Engineer: The target is an integrase SAM-like N-terminal domain-containing protein from Lentilactobacillus, and the binder is an antibody Fv.

Target sequence: MDPINEPATIQRAKQFLKDYRQWQLRKHSFSKWLNQPDTEMPQTAKQADFECQLRLRTLAAMREIDQPTALLADLLTDRYIHHLTIPQTVADLSTKYHQGYLAERTVNRYQNRALLIFAYACPRILLVK

Starting design: VH: QVQLVQSGAEVKKPGASVKVSCKASGYTLDEPTMHWVRQAPGQGLEWMGYIIMEDGKIKYHQNFKDRVTMTRDTSISTAYMELSRLRSDDTAVYYCARDPDTSGGDAGMGYWGQGTTVTVSS VL: DIVMSQSPSSLSASVGDRVTITCKSSQSLYDSDDEKNYLAWYQQKPGKSPKLLIYWASKLHSGVPDRFSGSGSGTDFTLTISSLQPEDFATYYCQQNYDDYTFGQGTKLEIK

Here is the predicted structure of the unmutated complex.
Amino acid sequence: MDPINEPATIQRAKQFLKDYRQWQLRKHSFSKWLNQPDTEMPQTAKQADFECQLRLRTLAAMREIDQPTALLADLLTDRYIHHLTIPQTVADLSTKYHQGYLAERTVNRYQNRALLIFAYACPRILLVK
Amino acid sequence: QVQLVQSGAEVKKPGASVKVSCKASGYTLDEPTMHWVRQAPGQGLEWMGYIIMEDGKIKYHQNFKDRVTMTRDTSISTAYMELSRLRSDDTAVYYCARDPDTSGGDAGMGYWGQGTTVTVSS
Amino acid sequence: DIVMSQSPSSLSASVGDRVTITCKSSQSLYDSDDEKNYLAWYQQKPGKSPKLLIYWASKLHSGVPDRFSGSGSGTDFTLTISSLQPEDFATYYCQQNYDDYTFGQGTKLEIK
Repeated sequence: MDPINEPATIQRAKQFLKDYRQWQLRKHSFSKWLNQPDTEMPQTAKQADFECQLRLRTLAAMREIDQPTALLADLLTDRYIHHLTIPQTVADLSTKYHQGYLAERTVNRYQNRALLIFAYACPRILLVK
Repeated sequence: QVQLVQSGAEVKKPGASVKVSCKASGYTLDEPTMHWVRQAPGQGLEWMGYIIMEDGKIKYHQNFKDRVTMTRDTSISTAYMELSRLRSDDTAVYYCARDPDTSGGDAGMGYWGQGTTVTVSS
Repeated sequence: DIVMSQSPSSLSASVGDRVTITCKSSQSLYDSDDEKNYLAWYQQKPGKSPKLLIYWASKLHSGVPDRFSGSGSGTDFTLTISSLQPEDFATYYCQQNYDDYTFGQGTKLEIK
């Protein structure tokens, strides 16, 4: 009976997904090392790839649950992987899932729900009590 | 340094199609958003759409959605824009453009191709 | 679509002048979740591709001289050139990237 602190969990999951871009940049800046003799692959390069995959595979796992959860995973992908704005995300999801108008406030509620589900699905501990 | 090199000028008749290529060279990440923007003679800039190079996700401006097709071939770092059923008012310079460096798709259009002049005349 | 209106449409100025160009959007470009204003400024010379100057309303793009600055938030934005140089005579465009991508009609800056 220990309730989850949902606002804090949402913020932790949001920051975790926002960090994807930094890991992606690190992974790609190491790409030149892949074309050269490497005395040892830097630990930061291996970690950068792992951190990117951790986020992407968690989203993939959400897509496999059901169609409402797949929509929520696509929302997080649009927002945090592709860096689309809220209106751009509304347009994308409306087209992909054949939904009518989605108000920006509705997408913000969906975003918070998506972040909570992401936090439960992620192997990294993101739940805050 | 990232460079965007576009295919050469084209002269077309009304009703034809044109396909413009945009090849990235230098250090290039496979995730950038590639935009297509056109500019008619003496006019301003008009956004036509984008393609996300990583997964091929597209968005077309409503004015072009029925006539434009944007594709990519990541193995050669090249984006394509095809405009069909050409009219005389499609005469313009067509640009490809991408986000600046690695900041993602929300920072505007930091690198531009040299432009491809398409002339549509009978 | 979000409509972008620039003012003035053209202006004449001398080398060394301080120049301001304004841009208004029909809707707010501020996203509180991202903490960004989705507004960019471009410079274009005749026969050349546009060049990004500023993004997120006030962030100077790499390699752009610091005499260029951007300010504003929400619906009202300003590009300032603090001391005009001969190479700054061009057409300037604002552009929103909050909901699709819409350019202003341009401001032509001419030598006096």

How does the antibody sit?

Analyst: All structures and binding effects here are predictions, not measurements. Numbering is sequential along each chain; antibody residues carry VH or VL, and the rest are the target's.

VH Ile52, VH Asp55 and VH Lys57 gather around target His82, and the lysine also forms a salt bridge with Asp92. VH Glu31 rests against Gln24. VL Asp33 pairs with Lys14 and Arg79, and VL Asp34 with Arg79, while VL Tyr38, VL Tyr98 and VL Asp99 cover Thr85 and Pro87.

Engineer: With that as the parent, what do VH Glu31 to Asp and VL Tyr38 to Asn do together?

Analyst: Predicted binding is about the same. The shorter acid trades packing on Gln24 for a hydrogen bond to His82, and the asparagine hardly reaches Thr85. VL Asp34 loses its salt bridge, but new VH bonds to Lys27 and His28 may compensate. The parent stays.

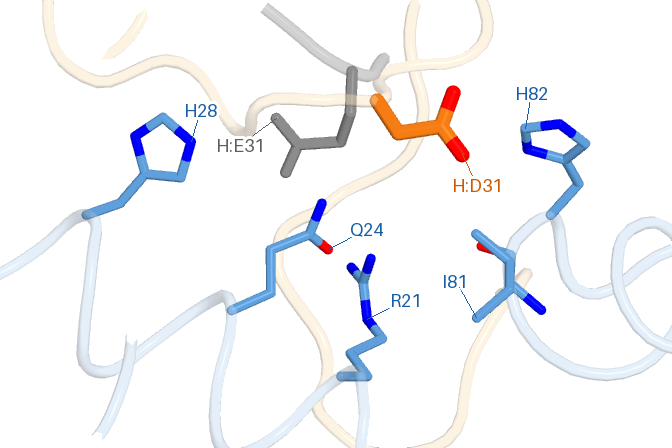
VH Glu31 to Asp near Gln24 and His82, with the old side chain gray, the new one orange and target residues blue. Here and below, any dashes link polar atoms that lie close in one sampled model; the text goes by what most predictions agree on, which may be fewer bonds.

Engineer: What about VL Tyr101 to Phe?

Analyst: Predicted binding is essentially unchanged. Either ring only grazes Gln88, so the hydroxyl seems to add little in this parent, which is retained.

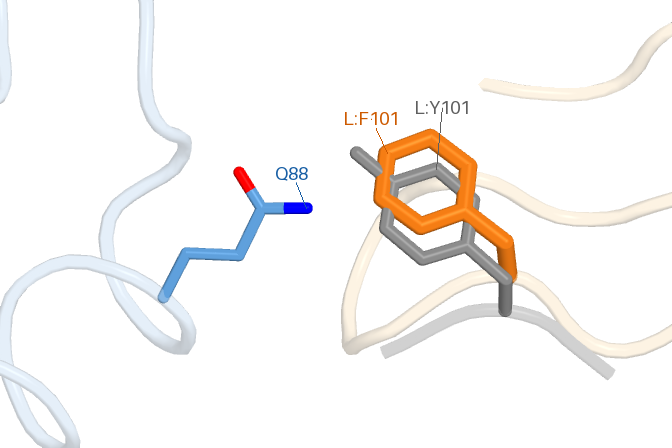
VL Tyr101 to Phe beside target Gln88.

Engineer: And VH Gly104 to Glu with VL Tyr101 to Gln?

Analyst: This pair is predicted to weaken binding and is dropped. The glutamate keeps glycine's faint contact with Arg21 but not His83, and the glutamine skims Gln88 as tyrosine does. Bonds to Arg21 and Arg79 even appear elsewhere, so the contacts do not explain the decline.

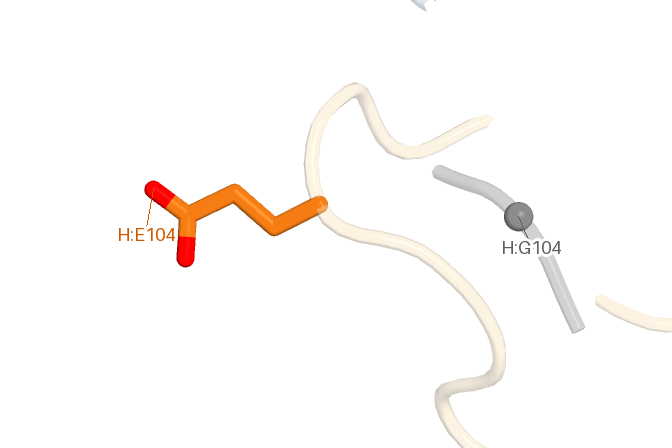
VH Gly104 to Glu, with the parent overlaid on the new pose and no target residue near enough to draw.

Engineer: How does VH Thr102 to Pro fare?

Analyst: Predicted binding is far weaker, so threonine stays. It only brushes Leu25, yet the mutant cannot be placed reliably on the target. Proline restricts the backbone and removes its amide hydrogen, which may distort this loop, CDR-H3.

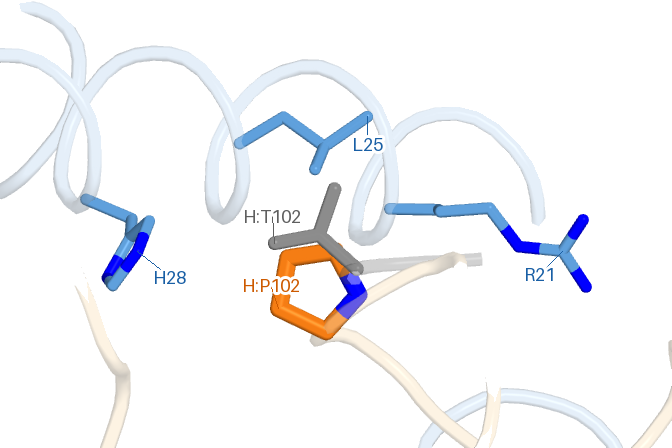
VH Thr102 to Pro near target Arg21, Leu25 and His28.

Engineer: What about VH Leu29 to Trp with VH Gly105 to Asn?

Analyst: The modelled interface is about as good as before. The pose shifts, and the tryptophan lies against Ile86, whereas leucine lightly touches Leu25. The asparagine stays marginally in contact with His83 and now Arg21. The added bulk brings no evident net benefit, and neither mutation is kept.

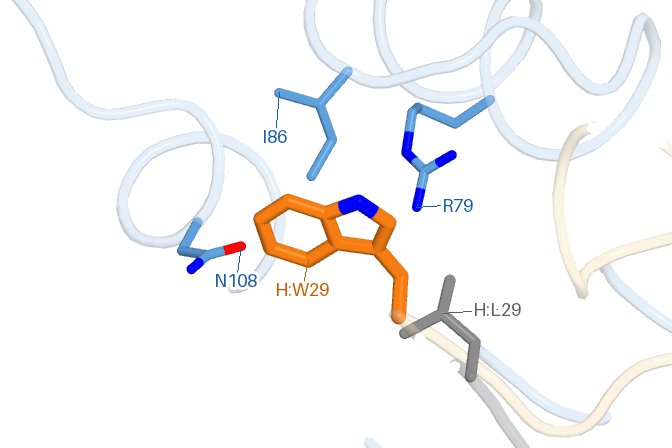
VH Leu29 to Trp near target Arg79, Ile86 and Asn108, with the parent overlaid on the new pose.

Engineer: And VH Gly104 to Asp with VL Tyr98 to Val?

Analyst: Predicted binding is weaker, and the parent stands. The tyrosine packs against Thr85 and Pro87 and makes a backbone hydrogen bond to Thr85, while the glycine only grazes Arg21 and His83. Valine may be too small to replace the ring, but with two mutations and no dependable pose, the cause is uncertain.

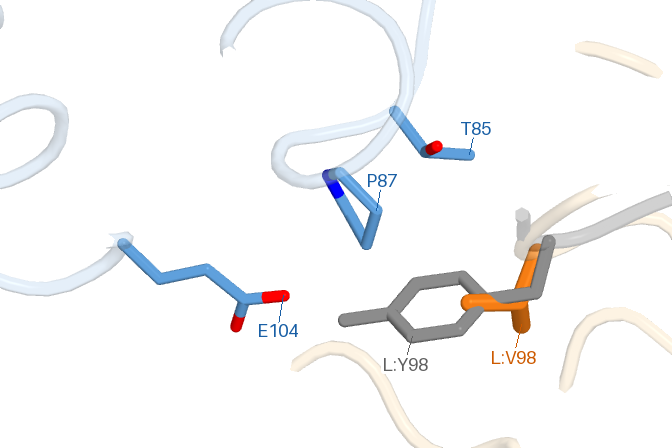
VL Tyr98 to Val near target Thr85, Pro87 and Glu104.

Engineer: What does VH Gly104 to Glu do alone?

Analyst: It leaves predicted binding about level and is not carried forward. The glutamate scarcely meets His83, though its loop neighbors gain packing on Leu25 and Gln22. The earlier decline with VL Tyr101 to Gln therefore seems to involve that mutation or the combination.

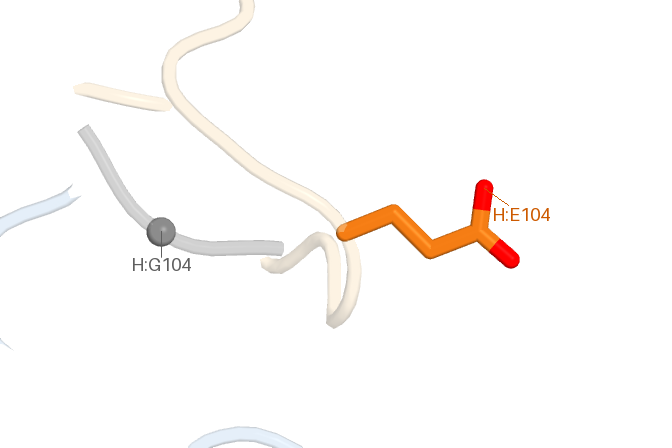
VH Gly104 to Glu, with the parent superimposed on the new pose and no target residue within drawing range.

Engineer: What about VH Gly104 to Asp with VH Asp106 to Asn?

Analyst: Predicted binding is far stronger, and this mutant becomes the parent. Both old residues make only glancing contact with His83. Now VH Asp104 forms a backbone hydrogen bond to it, while VH Asn106 packs against it and hydrogen-bonds to both its backbone and Gln88. An amide can donate hydrogen bonds where a carboxylate cannot, which may suit this patch, but neither mutation is isolated.

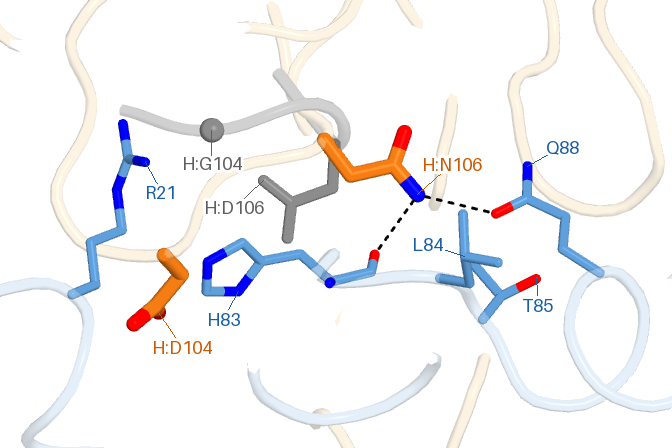
VH Gly104 to Asp and VH Asp106 to Asn near target Arg21, His83 and Gln88.

Engineer: From that parent, what do VH Tyr27 to Arg and VH Asp55 to Gln do?

Analyst: The modelled interface deteriorates, so both are set aside. The tyrosine lies against Lys32, whereas arginine finds no stable partner, perhaps because like charges repel. The glutamine touches His82 without aspartate's hydrogen bond. VH Asn106 and VL Asn97 also lose their bonds to Gln88. Either mutation could be responsible.

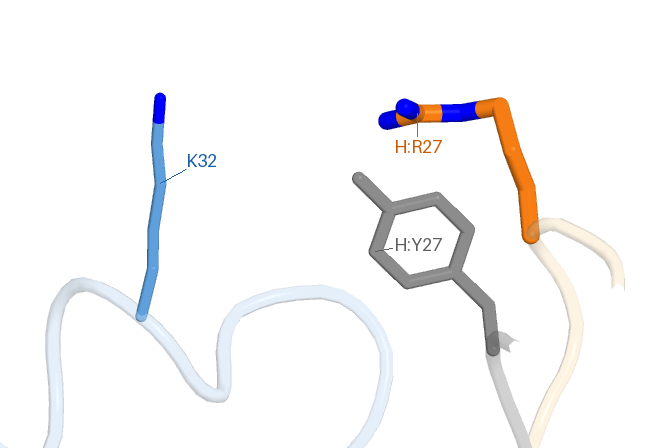
VH Tyr27 to Arg beside target Lys32.

Engineer: And VL Tyr101 to Gln by itself?

Analyst: Predicted binding hardly changes, and the tyrosine stays. In this parent it hydrogen-bonds to Gln88, which the replacement only skims, so that particular bond appears dispensable.

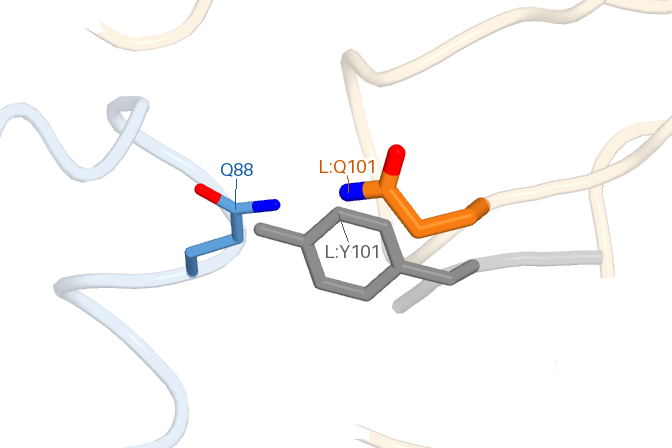
VL Tyr101 to Gln beside target Gln88.

Engineer: How does VH Glu54 to Leu fare?

Analyst: It is predicted to strengthen binding and joins the parent. Glutamate's hydrogen bond to Tyr20 gives way to light contacts with Tyr20, Leu56, Ile81 and His82. This largely nonpolar patch may accept leucine more readily than a charge. Two gains elsewhere could also help: VH Asp30 hydrogen-bonds to His28, and VH Glu31 forms a salt bridge with Lys27.

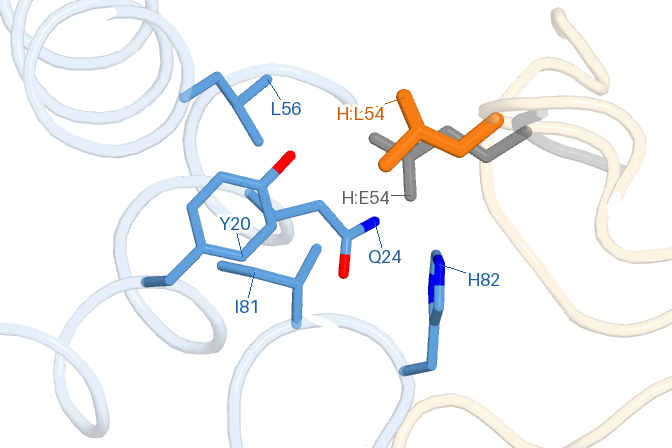
VH Glu54 to Leu among target Tyr20, Leu56, Ile81 and His82.

Engineer: What about VH Lys57 to Tyr?

Analyst: Predicted binding is much weaker, so lysine remains. It forms salt bridges with both Asp78 and Asp92. Tyrosine keeps the packing on His82 and Asp92, adds Leu84 and hydrogen-bonds to Asp92, but that apparently cannot replace a positive charge between two acids. Two bonds to Gln88 and VL Asp99's packing on Pro87 also disappear.

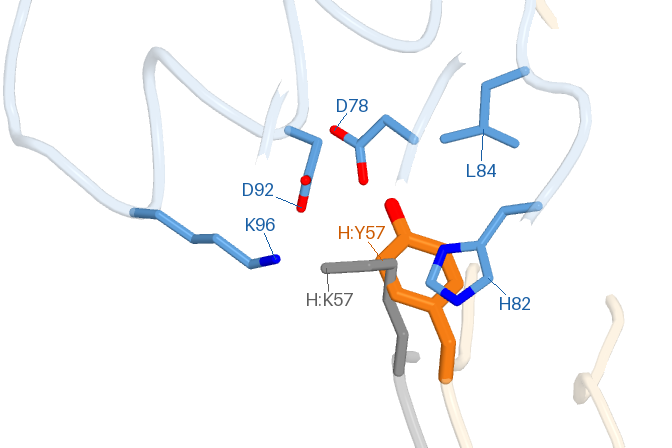
VH Lys57 to Tyr near target Asp78, His82, Leu84 and Asp92.

Engineer: And VH Glu31 to Asn?

Analyst: This is predicted to weaken binding and is not kept. Glutamate hydrogen-bonds to Tyr20, pairs with Lys27 and rests against Gln24 and His28. Asparagine retains only Gln24, suggesting that this parent benefits from the acid's charge and perhaps its reach.

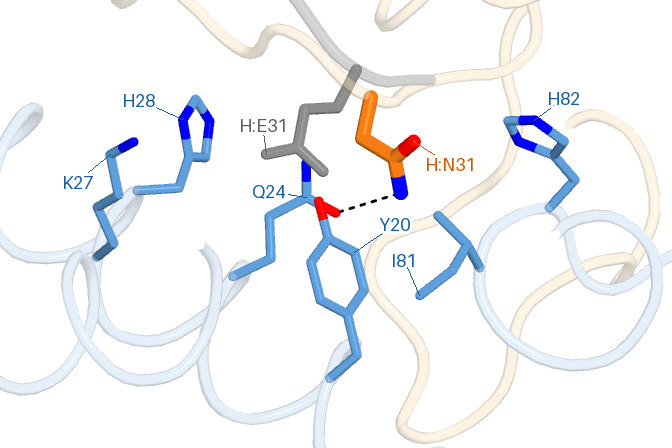
VH Glu31 to Asn near target Tyr20, Gln24, Lys27 and His28.

Engineer: What does VH Asp55 to Asn do?

Analyst: The modelled interface deteriorates, and aspartate stays. Both residues hydrogen-bond to His82, so that contact does not explain it. However, VH Lys57 loses its packing on His82, and VH Glu31 its salt bridge. The negative charge may help hold the surrounding arrangement.

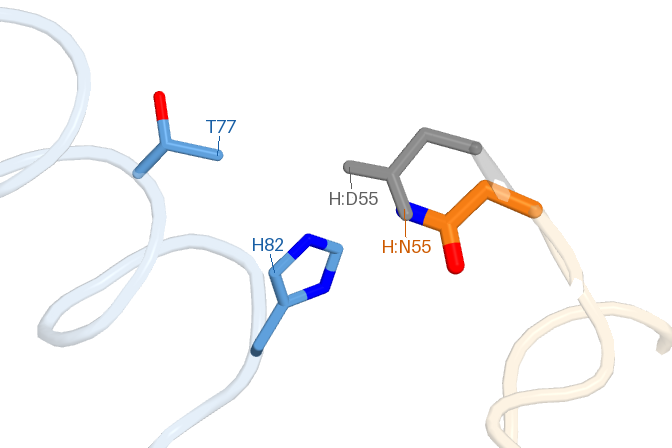
VH Asp55 to Asn near target Thr77 and His82.

Engineer: And VH Ile52 to Asn?

Analyst: Predicted binding is far weaker, leaving the parent in place. Asparagine keeps the packing on His82 and adds a hydrogen bond, but VH Glu31 loses its links to Tyr20 and Lys27. The nonpolar isoleucine may support the local fit, and one hydrogen bond may not repay the cost of stripping water from an amide.

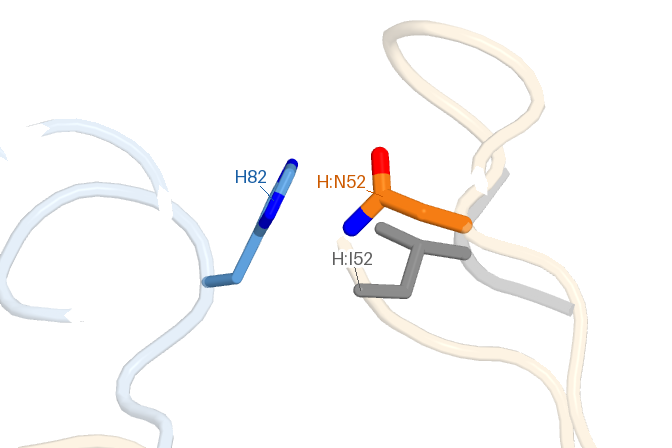
VH Ile52 to Asn beside target His82.

Engineer: Which design ranks highest overall?

Analyst: The one carrying VH Glu54 to Leu, VH Gly104 to Asp and VH Asp106 to Asn. Its predicted binding is far stronger than the starting design's, and its interface is modelled with confidence.

Final design: VH: QVQLVQSGAEVKKPGASVKVSCKASGYTLDEPTMHWVRQAPGQGLEWMGYIIMLDGKIKYHQNFKDRVTMTRDTSISTAYMELSRLRSDDTAVYYCARDPDTSDGNAGMGYWGQGTTVTVSS VL: DIVMSQSPSSLSASVGDRVTITCKSSQSLYDSDDEKNYLAWYQQKPGKSPKLLIYWASKLHSGVPDRFSGSGSGTDFTLTISSLQPEDFATYYCQQNYDDYTFGQGTKLEIK

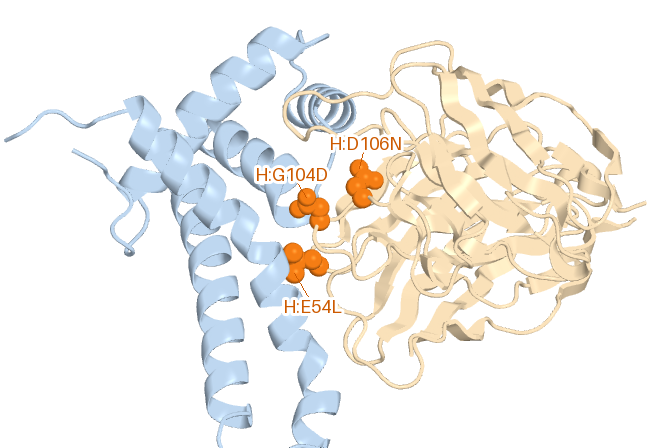
The final complex, with the target pale blue, the antibody pale orange and side chains that differ from the start as orange spheres.

Engineer: What does this target want from a binder?

Analyst: Around target His82, the predictions favor nonpolar VH Ile52 and VH Leu54, acidic VH Asp55, and positive VH Lys57 reaching Asp78 and Asp92. They favor VH Asp104 and VH Asn106 together against His83 and Gln88, and acidic VH Glu31 facing Lys27. VL Asp33 and VL Asp34 meet the basic patch at Lys14 and Arg79, and aromatic VL Tyr98 covers Thr85 and Pro87, though no mutant isolates those three.

The predictions argue against proline in place of VH Thr102, a polar amide in place of VH Ile52, and neutral replacements for VH Glu31, VH Asp55 or VH Lys57. Matching each patch's charge and polarity appears to matter more than simply adding a hydrogen bond.